User: The target is the UPF0122 protein SAMN03080599_00466 from Acidaminobacter.

Target sequence: MFDKKIKLGTMFEFYGQLLTEKQQEILEDYCILDLSFGEISEELGISRQAVYDTIKRAEKQLDQYEDKLGMAARFEQREKAIRHLVDGMREIDVKISEEAEASELHERISELIREASDILE

Starting antibody Fv, numbered sequentially along each chain: VH: EVKLLESGPGLVQPSQTLSLTCTVSGFSLGISRISWVRQPPGKGLEWIAAIGFNGSTEYNSALKSRLSINRDTSKSQVFLKMNSLQTEDTAIYFCTRSWQNRAPAYWGPGTMVTVSS VL: DIQMTQSPPSLSASLGDKVTITCQASQDVSNNLAWYQQKPGKAPRQLIRYASTLQLGTPSRFSGSGSGRDFSFSISNVASEDIASYYCLQSGSLNTFGAGTKLEIK

Structure prediction before any mutation:
Amino acid sequence: MFDKKIKLGTMFEFYGQLLTEKQQEILEDYCILDLSFGEISEELGISRQAVYDTIKRAEKQLDQYEDKLGMAARFEQREKAIRHLVDGMREIDVKISEEAEASELHERISELIREASDILE
Amino acid sequence: EVKLLESGPGLVQPSQTLSLTCTVSGFSLGISRISWVRQPPGKGLEWIAAIGFNGSTEYNSALKSRLSINRDTSKSQVFLKMNSLQTEDTAIYFCTRSWQNRAPAYWGPGTMVTVSS
Amino acid sequence: DIQMTQSPPSLSASLGDKVTITCQASQDVSNNLAWYQQKPGKAPRQLIRYASTLQLGTPSRFSGSGSGRDFSFSISNVASEDIASYYCLQSGSLNTFGAGTKLEIK
């Protein structure tokens, strides 16, 4: 439910522009605006079943794109690896900043943290 | 319920650095684009920066050299820094939520920043 | 680089009038145009997205039209609660607001 909606939102960010305009509108309402099926139904003048069917079909299409392209999986793997490195450098920097004679090392590790964090962007 | 709340220093002096925080709730930063929009008193709206769900950044080209946007997804926070403040940077600063480059759908209430000696 | 030219900068209308505001983009933005209402001291509120799609809660007397470079926003049967500033926003390439239109009631 909540985890599934987050996954759908992630796939929508990677592949949403490949969907039809109607699918994009409904998924934007659902994933970004956080509207309920009932609220989307009322806004668009279609049944709740039609909203559900559209979202389910779009989810299947997005999953097929990810199966073929793997962009979200590769992004997630890269992010995880770099975040692990940044976390490790921050732990080292805390220990360095507790020592009076380590100001140069602190400046250098802070720069590396900035560079790695920029890659995540 | 989706919420965005800006916080900042209120009053700053020229040449200083502005630091603003947008705290979000009711959604994950991992599936949203967050933008900053400002409005000088009595004037129009100006989009200034955005950070995408994947951490990618975009800046208003006229302001880019002075801006930095970043986020901490574990704290549900987006940060905006603006260097070398001038009096014309006095404005209400809003954070907003959208999908990719689409128009902002959710707006925070804004925070006033006054740049004055 | 997309510029938005919004006209007029201000309007004065009587209750019940129809008013029209226009925005012209310097480049084709397809239907990536939204309209916002902003009352004094408040955050903007999105009324219309995709040039013509009304957001939930937007009264039907508001309408939008256009595609490409030329867009219109209309209020039929203007009411006192419509006193506000109105902005267009293009989202085809980054985001650019029009300069705004202040609506006043005579």

Advisor: Every structure and every effect on binding discussed here is computed, not measured.

User: What happens with proline in place of VL Arg49?

Advisor: The modelled interaction gets weaker. This framework arginine forms salt bridges with the target's Glu25, Asp29 and Glu43. With proline, the complex cannot be placed reliably, so the new contacts are unknown. Losing a positive charge beside an acidic patch is a likely cause, and proline may also distort the backbone. The starting design remains the current lead.

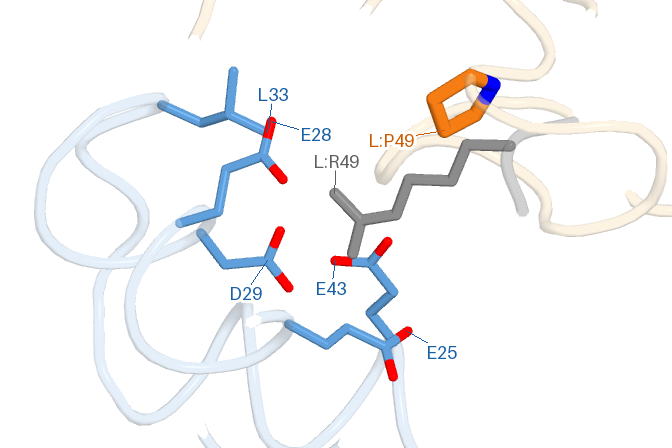
Proline replacing VL Arg49 near the target's Glu25, Asp29 and Glu43, with the old side chain gray, the new one orange and target residues blue. In every panel, a dashed line is a polar contact in that particular model; some don't hold up in repeat predictions, and the text doesn't count them.

User: And arginine in place of VL Gln55?

Advisor: This candidate comes out ahead in the prediction and becomes the current lead. The glutamine, in CDR-L2, only grazes the target's Leu33 and Glu43, whereas arginine forms a salt bridge with Glu43. Its longer, positively charged side chain seems to turn a marginal contact into a useful one.

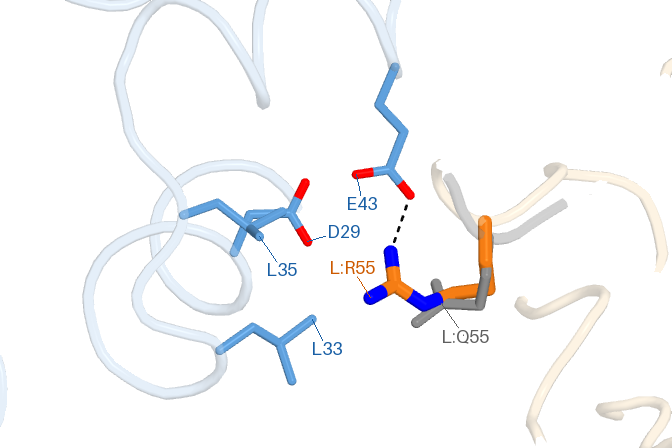
Arginine replacing VL Gln55, with the target's Asp29, Leu33, Leu35 and Glu43.

User: What about asparagine in place of that new VL Arg55?

Advisor: Computed binding goes down. The arginine pairs with the target's Glu43, while the asparagine candidate has no trustworthy binding geometry. Asparagine is neutral like the original glutamine, and shorter still, which suggests that this position needs charge and reach. Arginine stays.

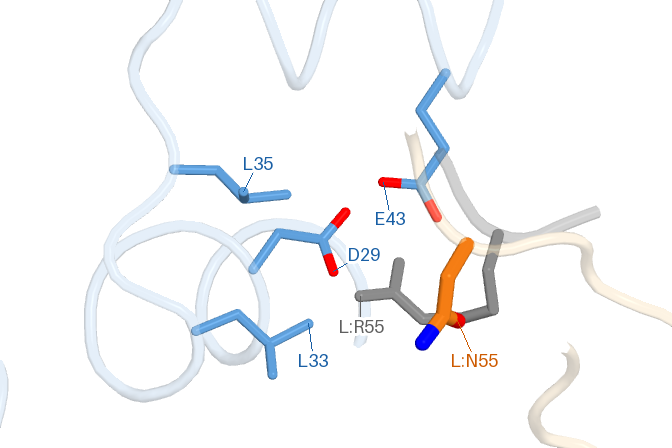
Asparagine replacing VL Arg55, with the target's Asp29, Leu33, Leu35 and Glu43.

User: How does asparagine in place of VH Gln100 fare?

Advisor: It is predicted to be harmful and is not kept. From CDR-H3, the glutamine hydrogen-bonds to the backbone of the target's Glu13 and to Gln17, which it also rests against. Asparagine retains only a faint contact with Gln17. It has the same amide group on a chain one carbon shorter, so it probably cannot reach those partners.

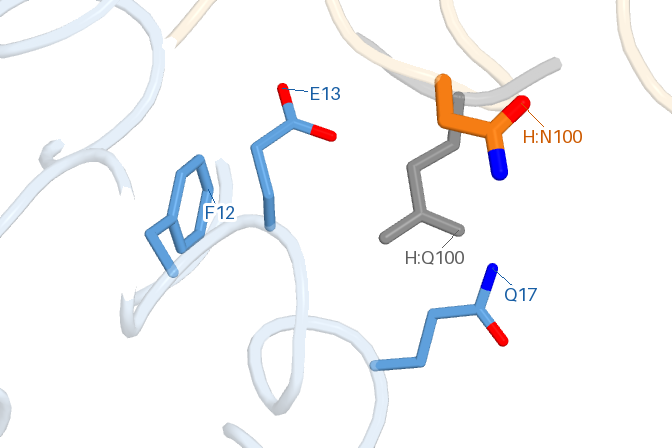
Asparagine replacing VH Gln100, with the target's Phe12, Glu13 and Gln17.

User: What does phenylalanine in place of VH Tyr106 do?

Advisor: The replacement is predicted to be harmless, but brings no gain, so the current lead keeps tyrosine. This CDR-H3 residue lies against the target's Leu33 and hydrogen-bonds to its backbone. Phenylalanine lacks the hydroxyl and loses that bond while preserving the nonpolar contact. The ring appears to matter more than the hydroxyl.

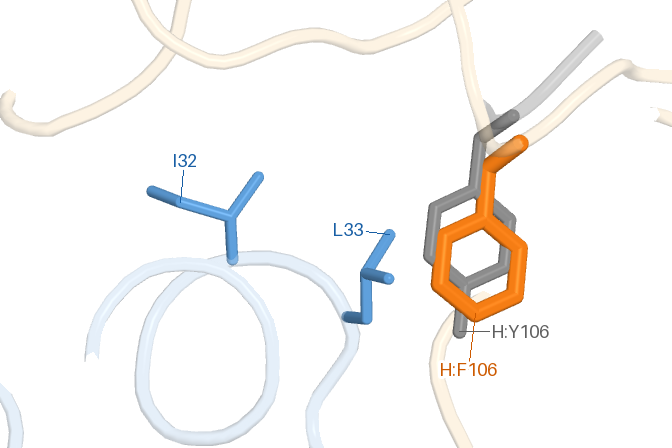
Phenylalanine replacing VH Tyr106, with the target's Ile32 and Leu33.

User: And serine in place of VH Arg102?

Advisor: Computed binding stays about level. In the current lead, this CDR-H3 arginine has a hydrogen bond to the target's Gln24 and a salt bridge with Glu28. Serine trades these for a hydrogen bond to Glu28, and elsewhere VH Thr73 gains one to the target's Arg83. The new bonds may offset the loss, so a charge does not look essential here. Serine is not carried forward.

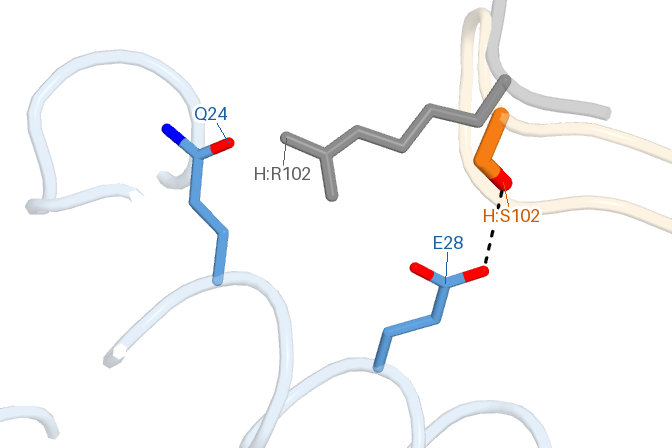
Serine replacing VH Arg102, with the target's Gln24 and Glu28.

User: What about tyrosine in place of VH Ser32?

Advisor: The modelled interaction gets much weaker, and serine is retained. The serine sits in CDR-H1, in slight contact with the target's Glu13. With tyrosine, the prediction does not settle on a dependable complex. A plausible reading is that a large ring has no room so close to the target's helix.

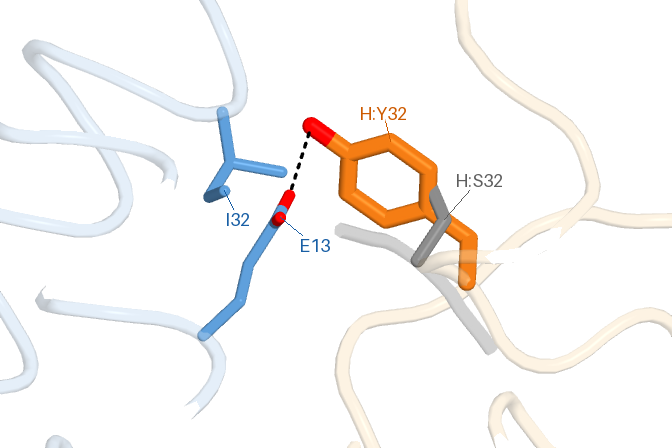
Tyrosine replacing VH Ser32, with the target's Glu13 and Ile32.

User: What is the effect of serine in place of VL Tyr50?

Advisor: The prediction hardly moves. The tyrosine, in CDR-L2, leans on the target's Glu25 and hydrogen-bonds to Glu28, while serine makes no lasting contact. Meanwhile VL Arg55 picks up a salt bridge with the target's Asp29, which may compensate. The tyrosine seems dispensable despite its contacts, though it stays in the current lead.

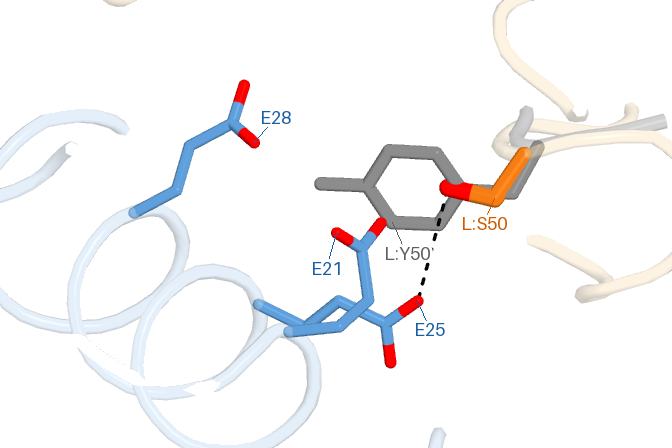
Serine replacing VL Tyr50, with the target's Glu21, Glu25 and Glu28.

User: And threonine in place of VH Gly30?

Advisor: This one is predicted to be helpful, and it joins VL Arg55 in the current lead. The glycine, in CDR-H1, has no consistent contact with the target, and threonine only brushes the target's Glu13. So little contact does not explain the gain. Threonine allows fewer backbone shapes than glycine and might steady the loop, but that is conjecture.

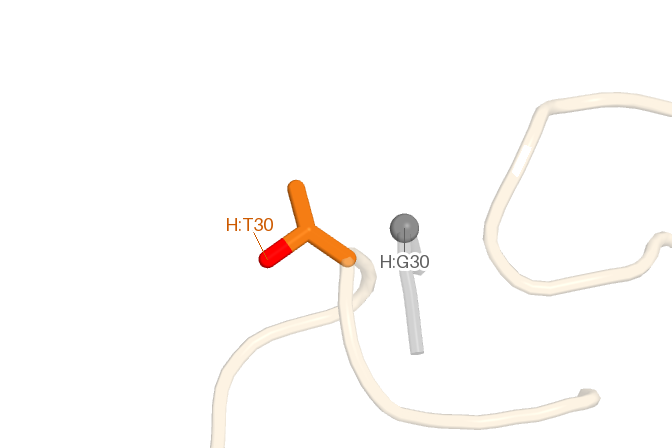
Threonine replacing VH Gly30, with no target residue near enough to be drawn.

User: How about histidine in place of VL Arg49?

Advisor: The candidate comes out behind in the prediction. In the current lead, the arginine forms salt bridges with the target's Glu25, Glu28, Asp29 and Glu43. Histidine, shorter and mostly uncharged at neutral pH, just skims Glu25 and Asp29. VL Arg55 gains a salt bridge with Asp29, apparently without covering the loss. Together with the proline result, this points to a need for a long, positive side chain, and arginine is kept.

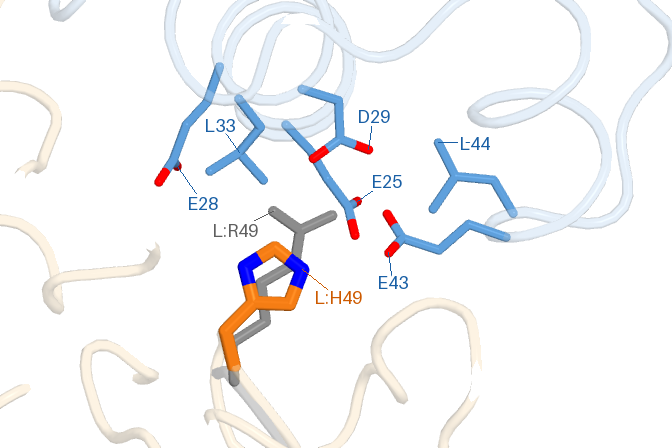
Histidine replacing VL Arg49, with target residues including Glu25, Glu28, Asp29 and Glu43.

User: What happens with serine in place of VH Arg97?

Advisor: Computed binding is essentially unchanged, and so is the current lead. This CDR-H3 arginine sits against the target's Ile32 and hydrogen-bonds to its backbone, whereas serine has no persistent contact. The contacts do not show why the loss costs so little. Unlike VL Arg49, this arginine has no salt bridge with the target to give up, which may be part of the answer.

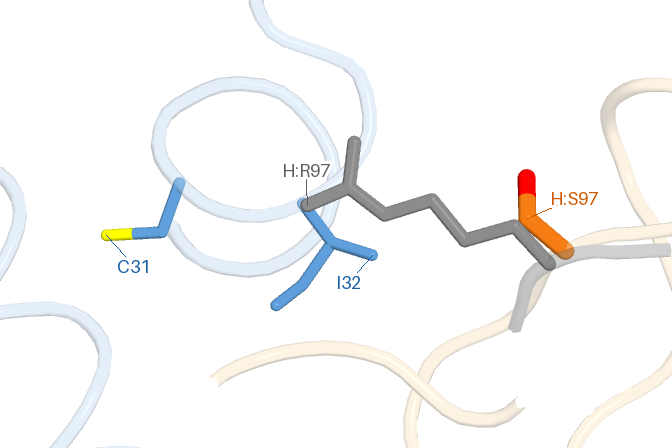
Serine replacing VH Arg97, with the target's Cys31 and Ile32.

User: And serine in place of VH Gly55?

Advisor: Computed binding goes down, so glycine stays. In CDR-H2, it has only a glancing contact with Glu121, the target's last residue. Serine presses against Glu121 and hydrogen-bonds to its backbone, and VL Arg55 adds a salt bridge with the target's Asp29. However, VH Phe53 loses contact with the target's Glu13, VH Asn54 leaves the target's Phe75, and VH Ile31 shifts from the target's Gly9 to Glu13. The local gain seems to come at the price of neighboring loops sitting less well.

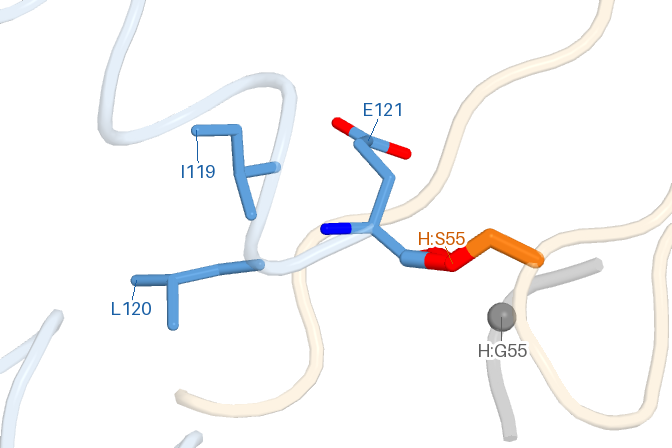
Serine replacing VH Gly55, with the target's Ile119, Leu120 and Glu121.

User: What does arginine in place of VL Leu56 do?

Advisor: It falls far behind in the prediction and is dropped. The leucine, in CDR-L2, nestles against the target's Glu39, Glu42 and Glu43, and its backbone hydrogen-bonds to Glu43. Arginine might seem a natural partner for glutamates, yet it yields no reliable model of the complex. Perhaps leucine fits against the nonpolar stems of those side chains in a way that a longer, charged residue cannot.

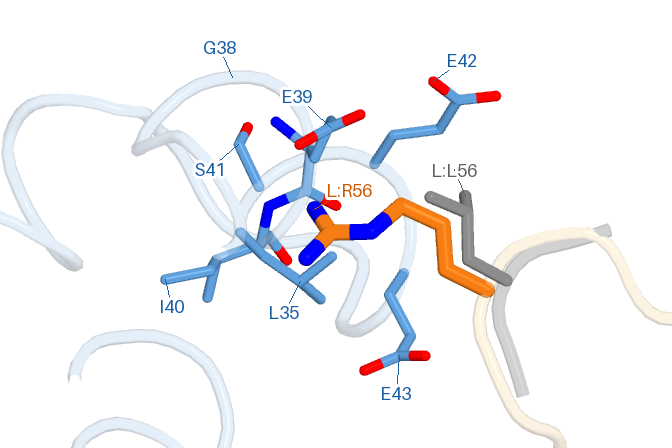
Arginine replacing VL Leu56, laid onto the earlier design's pose, with target residues including Glu39, Glu42 and Glu43.

User: What about asparagine in place of VH Arg102?

Advisor: The modelled interaction holds about steady, and the current lead keeps arginine. Its hydrogen bond to the target's Gln24 and salt bridge with Glu28 give way to a hydrogen bond from asparagine to Glu28. Serine behaves similarly, so a small polar group that engages Glu28 appears to be enough.

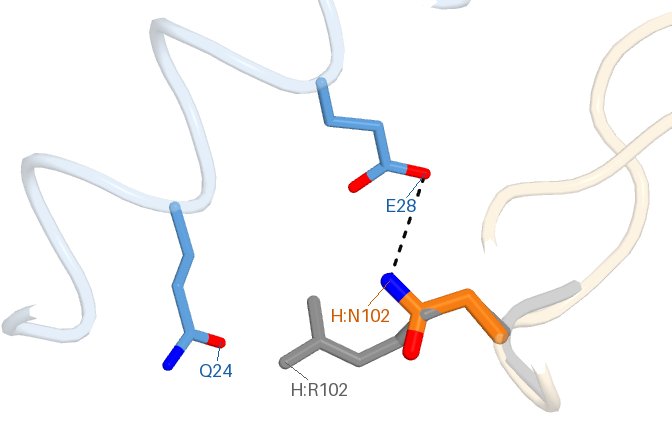
Asparagine replacing VH Arg102, with the target's Gln24 and Glu28.

User: And glycine in place of VH Ser32?

Advisor: Computed binding goes up by a large margin, making this the current lead. Where serine only grazes the target's Glu13, glycine hydrogen-bonds to it through its own backbone. VH Ile31 gains contact with the target's Ile6 and VH Gln100 adds a hydrogen bond to Glu13, although VH Trp99 stops resting on Glu13 and VH Gln100 on the target's Gln17. Removing the side chain probably lets CDR-H1 settle closer to the helix. That fits the order at this position, with glycine ahead of serine and tyrosine far behind.

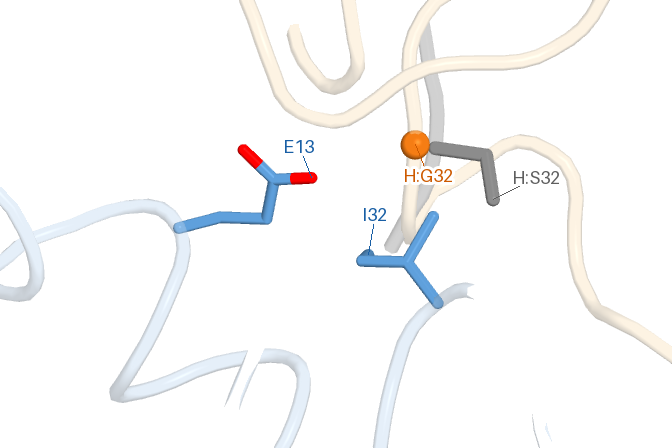
Glycine replacing VH Ser32, with the target's Glu13 and Ile32.

User: Which design is best overall?

Advisor: The one combining VL Arg55, VH Thr30 and VH Gly32. It comes out far ahead of the starting design in the prediction, and its interface is modelled with confidence.

Its sequence is: VH: EVKLLESGPGLVQPSQTLSLTCTVSGFSLTIGRISWVRQPPGKGLEWIAAIGFNGSTEYNSALKSRLSINRDTSKSQVFLKMNSLQTEDTAIYFCTRSWQNRAPAYWGPGTMVTVSS VL: DIQMTQSPPSLSASLGDKVTITCQASQDVSNNLAWYQQKPGKAPRQLIRYASTLRLGTPSRFSGSGSGRDFSFSISNVASEDIASYYCLQSGSLNTFGAGTKLEIK

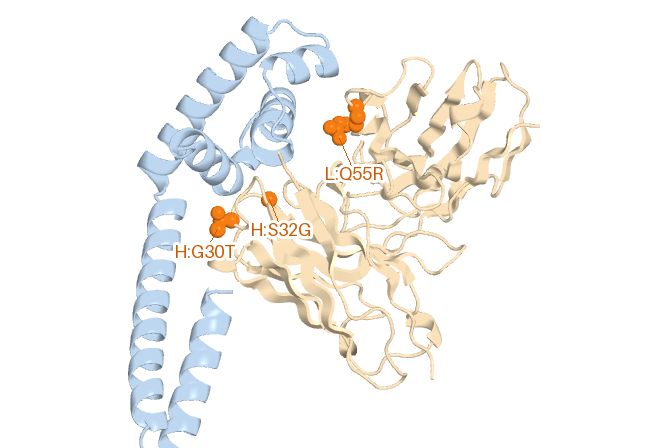
The whole final complex, with the target pale blue, the binder pale orange and the side chains that differ from the start as orange spheres.

User: What does this target want from a binder?

Advisor: At the acidic patch formed by the target's Glu25, Glu28, Asp29 and Glu43, the predictions favor long, positive side chains, namely arginine at VL 49 and VL 55. Beside them, against the target's Glu39 and Glu42, they favor keeping the nonpolar leucine at VL 56.

Around the target's Glu13 and Gln17, they favor close approach and well-placed hydrogen bonds, with glycine at VH 32 and the reach of glutamine at VH 100. Threonine at VH 30 is also preferred, for unclear reasons. Either aromatic ring tried at VH 106 suits the target's Leu33, while VH 97, VH 102 and VL 50 each tolerate a small polar residue in separate candidates. VH Trp99, VH Phe53 and VH Ile31 make nonpolar contacts with the target's helices, but no replacement tests their contribution.

The predictions argue against bulk at VH 32, a shorter amide at VH 100, serine for the glycine at VH 55, and short or neutral side chains at VL 49 and VL 55. They also warn against adding arginine merely because acidic residues are near, as at VL 56.